Interviewer: The binder covers a largely helical surface of a tetratricopeptide repeat protein from Mixta, where greasy side chains sit among polar and charged ones. The target sequence is: MKKYAISDKAGKKEALEGIAILAHKNKLNENVIRIYVSLFSSNGEYKEAIKVLESLNKESPASALLLQECMLKDRIHHHDLACYKKALSIAENKGVRNTDHLIVLYFSGDKRFNEEKEKYLSHNSNDSIISIFDKERDAVLKEIYPN

We start from this 67-residue minibinder: SMEEEVERLIREAERLGKVKITETLRQLLDLVRELKANGGSNPDDVEFAEIASAYLKQEVKEAVAAS

Designer: It meets that surface with its second and third helices. Every structure and outcome here comes from prediction, not from laboratory measurement. Each step is compared with the reference, the best design so far.

Interviewer: Does A52E+E59R improve predicted binding?

Designer: No, it comes out far worse, with no reliable bound arrangement. In the reference, binder A52 grazes target I19 and I35, and binder E59 forms a salt bridge with target K12. Putting an acid beside greasy residues and an arginine beside a lysine could each be costly.

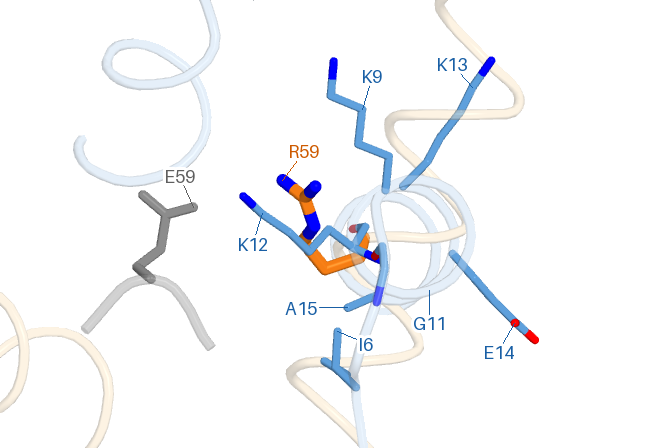
E59R near target K12, with the variant laid onto the earlier design's pose; the old side chain is gray, the new one orange and target residues blue. In every panel, a dashed line is a polar contact in that particular model; the text goes by what most predictions agree on, which may be fewer bonds.

Interviewer: In what direction, if any, does A54F+E62T move predicted binding?

Designer: It stays about where it is. Binder A54 rests against target Y4 and I6, whereas phenylalanine meets target S7. Threonine gives up binder E62's salt bridge to target K12. That bridge may be dispensable, or the changes may offset each other.

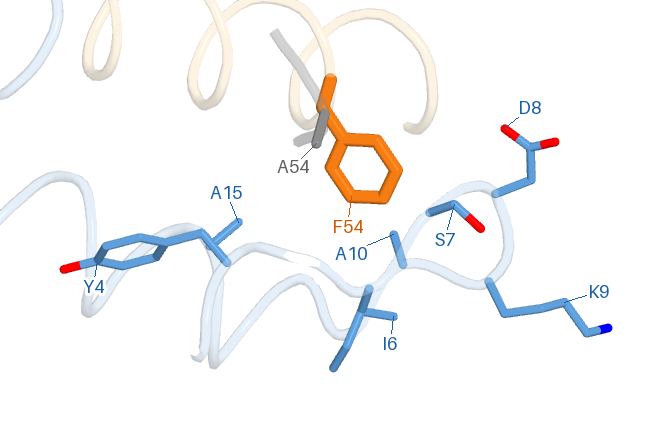
A54F with target Y4, I6 and S7.

Interviewer: Your verdict on V46S+E62W: tighter, looser or the same?

Designer: Much looser, by prediction, and the binder cannot be placed with confidence. Binder V46 has no lasting target contact, and the E62 bridge has just gone without evident cost, so the contacts don't explain this. Tryptophan's bulk or serine's weak helix preference might contribute.

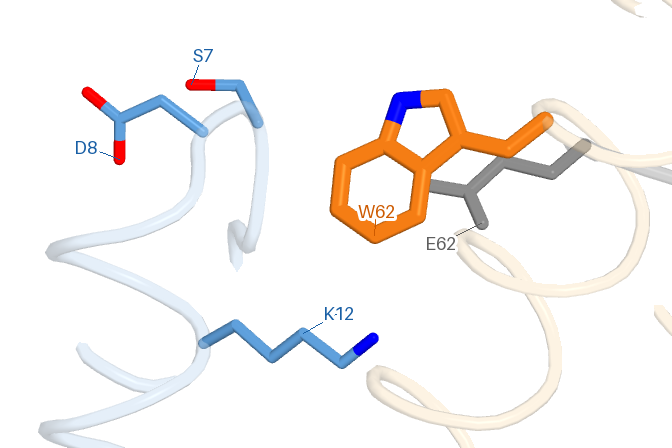
E62W with target S7, D8 and K12.

Interviewer: What does E7K+Q58E do?

Designer: It strengthens predicted binding and becomes the reference. Binder position 7, in the first helix, stays clear of the target. At binder position 58, glutamate lies against target I6, S7 and K12, just as glutamine does. A negative charge near that lysine plausibly helps, but neither mutation is tested alone.

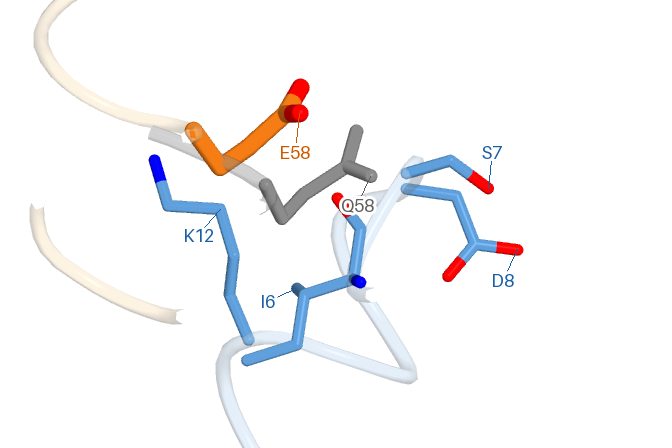
Q58E with target I6, S7 and K12.

Interviewer: Judge E12I+D45Q: does predicted binding drop?

Designer: No, it climbs, and this pair joins the reference. Binder position 12 makes no stable target contact either way. Binder D45 hydrogen-bonds to target N26 and N29; the longer glutamine keeps those bonds and also nestles against both residues. Binder F48 reaches target A23 too. The closer fit may explain the gain, though E12I could contribute indirectly.

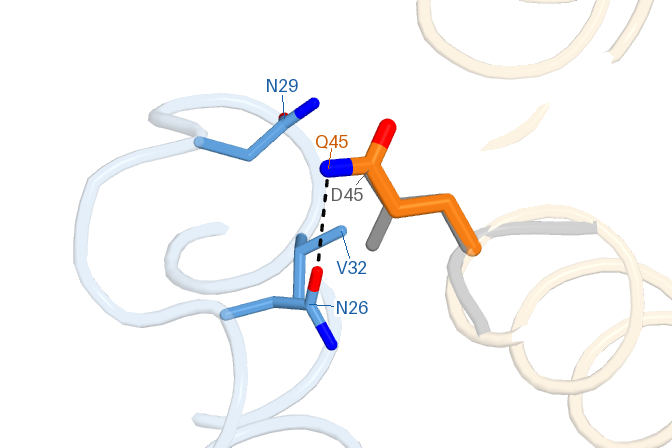
D45Q with target N26, N29 and V32.

Interviewer: Suppose E23L+F48A is present. Is this predicted to be a poorer binder?

Designer: No, about as good as before, so the reference stands. Binder F48 fills a hydrophobic patch of target I19, L22, A23, V32, I35 and Y36, which alanine only skims. Meanwhile, leucine replaces binder E23, an acid close to target D100, and leans on target I129. Relief from that repulsion might offset the lost packing.

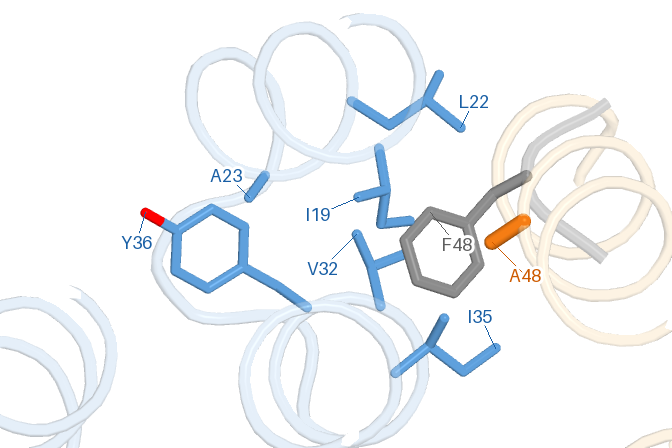
F48A with target I19, L22, A23, V32, I35 and Y36.

Interviewer: Does A54Y+E62L improve predicted binding?

Designer: No, it worsens. Tyrosine meets target A15 instead of alanine's partners, Y4 and I6. Leucine only brushes target K12, with no salt bridge, and binder E58 loses target I6. The earlier phenylalanine and threonine pair is tolerated, so neither a ring at 54 nor the missing bridge seems a sufficient explanation.

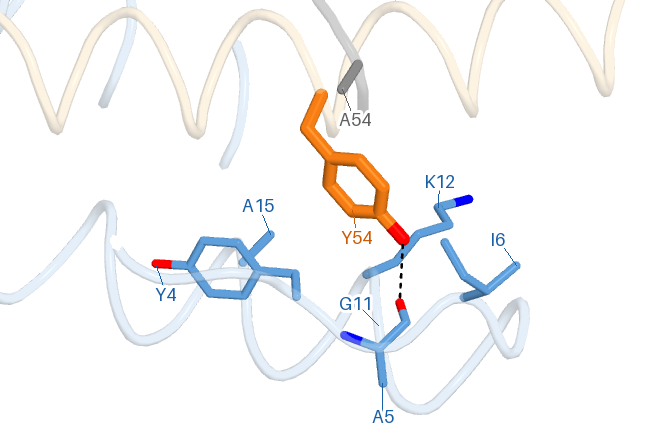
A54Y with target Y4, I6 and A15.

Interviewer: Which way, if any, does Q27N+N42L move things?

Designer: Sharply downward, in the prediction. Binder Q27 lies along target R34 and hydrogen-bonds to target S38. The shorter asparagine bonds to R34 instead. Binder N42, in a loop, is in faint contact with target N26, which leucine loses. Either the shorter reach or a disturbed loop could be responsible.

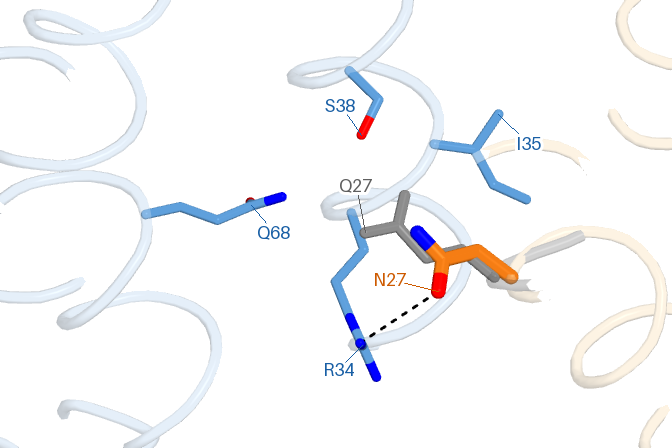
Q27N with target R34, I35 and S38.

Interviewer: Tighter, looser or the same for E14K+D44H?

Designer: Predicted looser. Binder position 14 hardly meets target S128 with either charge. Binder D44 sits against target L22, and histidine adds contact with target K25, while binder E50 loses target Y4. Removing an acid near a lysine may hurt, though the pair leaves that open.

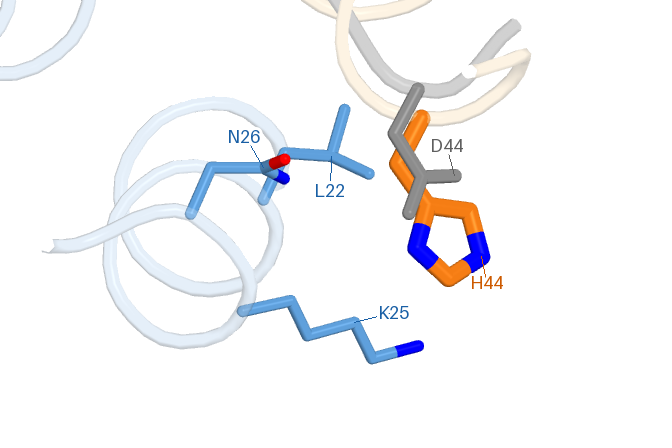
D44H with target L22, K25 and N26.

Interviewer: What does D44Y do?

Designer: It weakens predicted binding. Like histidine, tyrosine touches target L22 and K25, while binder E50 and A54 lose target Y4 and binder R26 loses target I129. This mutation stands alone, so I infer that the site prefers a small acid to a ring. In the starting design, D44 even forms a salt bridge with K25.

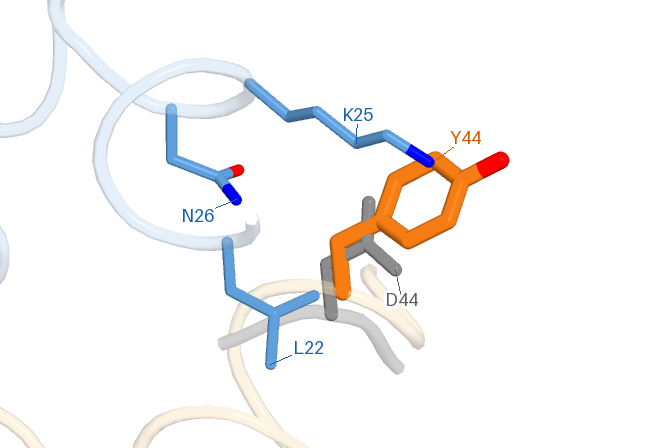
D44Y with target L22, K25 and N26.

Interviewer: Judge Y55N: does predicted binding fall?

Designer: Yes, it does. Binder Y55 packs against target K12, L16 and L39 and hydrogen-bonds to target N43. Asparagine trades all that for contact with target I6. The site seems to need a long, mostly hydrophobic side chain with a polar tip.

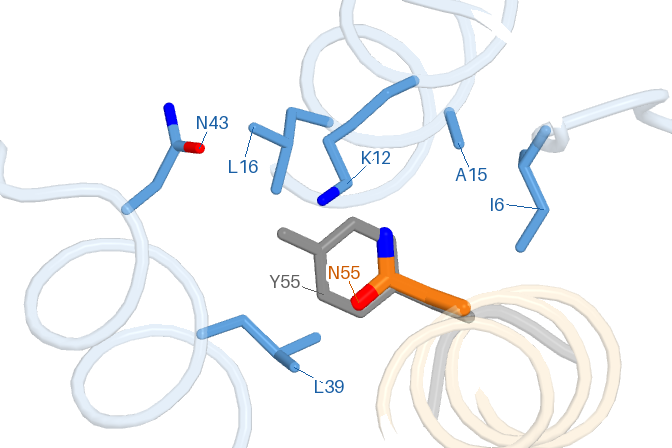
Y55N with target I6, K12, L16, L39 and N43.

Interviewer: Suppose we have K20S. Do you expect a poorer binder?

Designer: No, the prediction is for a better one, and it becomes the reference. Binder K20 lies against target S38, I144 and Y145. Serine hydrogen-bonds to the backbone of target I144 and touches target P146, while neighboring binder V19 gains target E143. Replacing lysine may let the second helix settle against the end of the target chain.

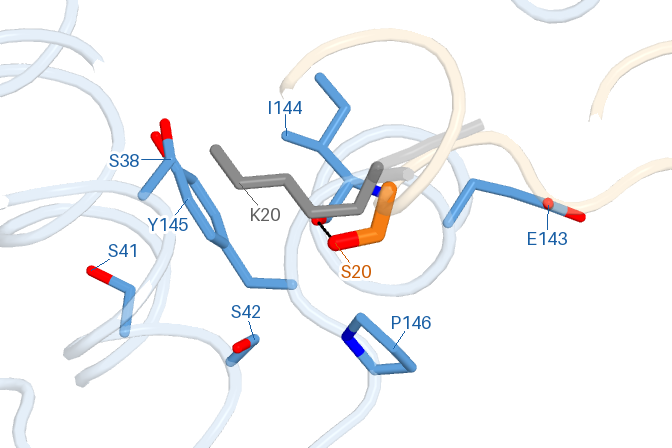
K20S with target S38, I144, Y145 and P146.

Interviewer: Does R26H+E59Q improve predicted binding?

Designer: No, it stays about the same, and isn't kept. Binder R26 forms a salt bridge with target D127 and packs against target I129; histidine retains only a glancing touch on I129. Glutamine exchanges binder E59's bridge to target K12 for slight contact with target S42. Neither bridge appears essential.

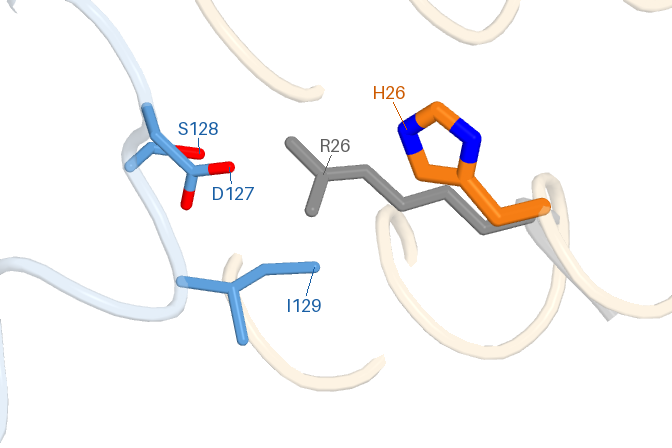
R26H with target D127, S128 and I129.

Interviewer: In what direction, if any, does F48L+E59Q move predicted binding?

Designer: Neither up nor down, so the reference stays. Leucine keeps binder F48's contacts with target I19, L22, A23 and I35 but loses V32 and Y36, and binder Q45 picks up target V32. Glutamine again gives up the bridge to target K12. The hydrophobic patch apparently doesn't require an aromatic ring.

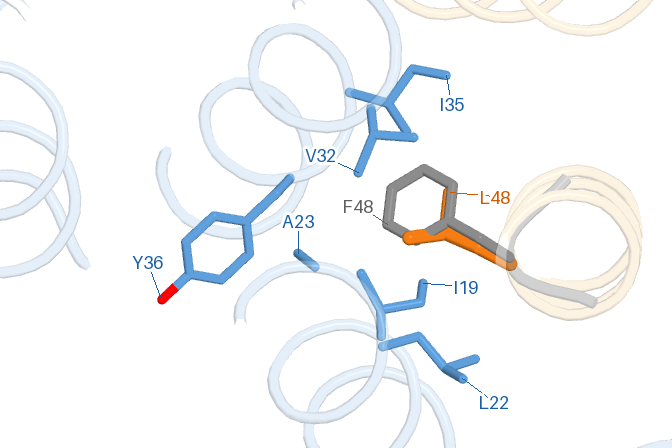
F48L with target I19, L22, A23, V32, I35 and Y36.

Interviewer: And V19M+T24R: tighter, looser or the same?

Designer: Predicted far looser. Binder V19 fits against target I129, I132, E143 and I144. Methionine keeps the first two and adds S128, but loses E143 and I144. Arginine keeps binder T24's partners, target S38 and L39, and adds S42. Binder T22 and R26 both lose target I129. The longer side chains may prop the helix away, though I can't separate their effects.

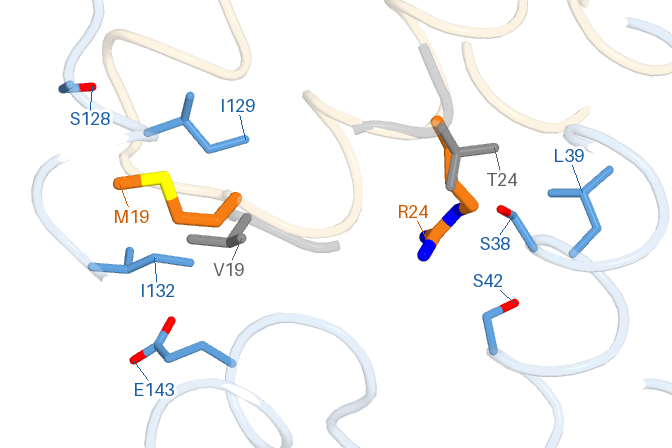
V19M+T24R with target S38, L39, S42, I129, I132 and E143.

Interviewer: What does S20E do?

Designer: Nothing notable; predicted binding holds steady, and serine stays. Glutamate loses the hydrogen bond to target I144's backbone but touches target S42 and P146, and binder E50 regains target Y4. So serine's earlier gain may owe more to removing lysine, perhaps its positive charge, than to small size or that bond.

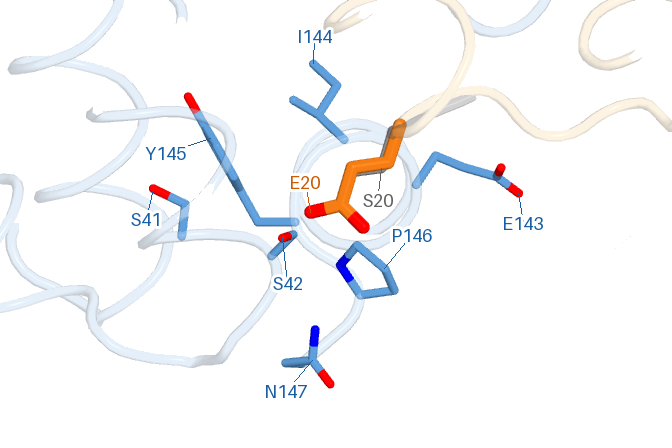
S20E with target S42, I144 and P146.

Interviewer: Which design comes out best overall?

Designer: The one carrying E7K+E12I+K20S+D45Q+Q58E. It is predicted to bind far better than the start, with a confidently modelled interface. Its sequence is: SMEEEVKRLIRIAERLGKVSITETLRQLLDLVRELKANGGSNPDQVEFAEIASAYLKEEVKEAVAAS

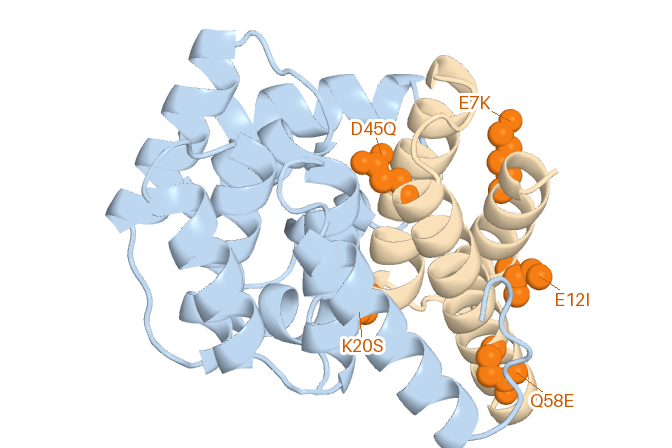
The whole final complex, with the target pale blue, the binder pale orange and side chains that differ from the start as orange spheres.

Interviewer: So what does this target want from a binder?

Designer: The predictions favor hydrophobic packing bordered by well-fitted polar groups. Binder L28, L31, F48, I51 and L56 cover the greasy surface around target I19, V32, I35 and L39, though of these only position 48 is varied, and it tolerates smaller hydrophobic residues in the pairs tried. Binder Y55 has direct support, bringing both packing and a hydrogen bond to target N43.

Around that center, they favor serine or glutamate over lysine at binder position 20, and aspartate at 44. With less certainty, since the evidence comes from pairs, they favor compact residues at 19 and 24, glutamine at 27 and 45, and an acid at 58 near target K12. The salt bridges from binder 26, 59 and 62 look negotiable.

They argue against rings at binder position 44 and a small polar residue at 55. Be wary, too, of the combinations that fare worst: an acid at 52 with arginine at 59, serine at 46 with tryptophan at 62, asparagine at 27 with leucine at 42, and long side chains at both 19 and 24.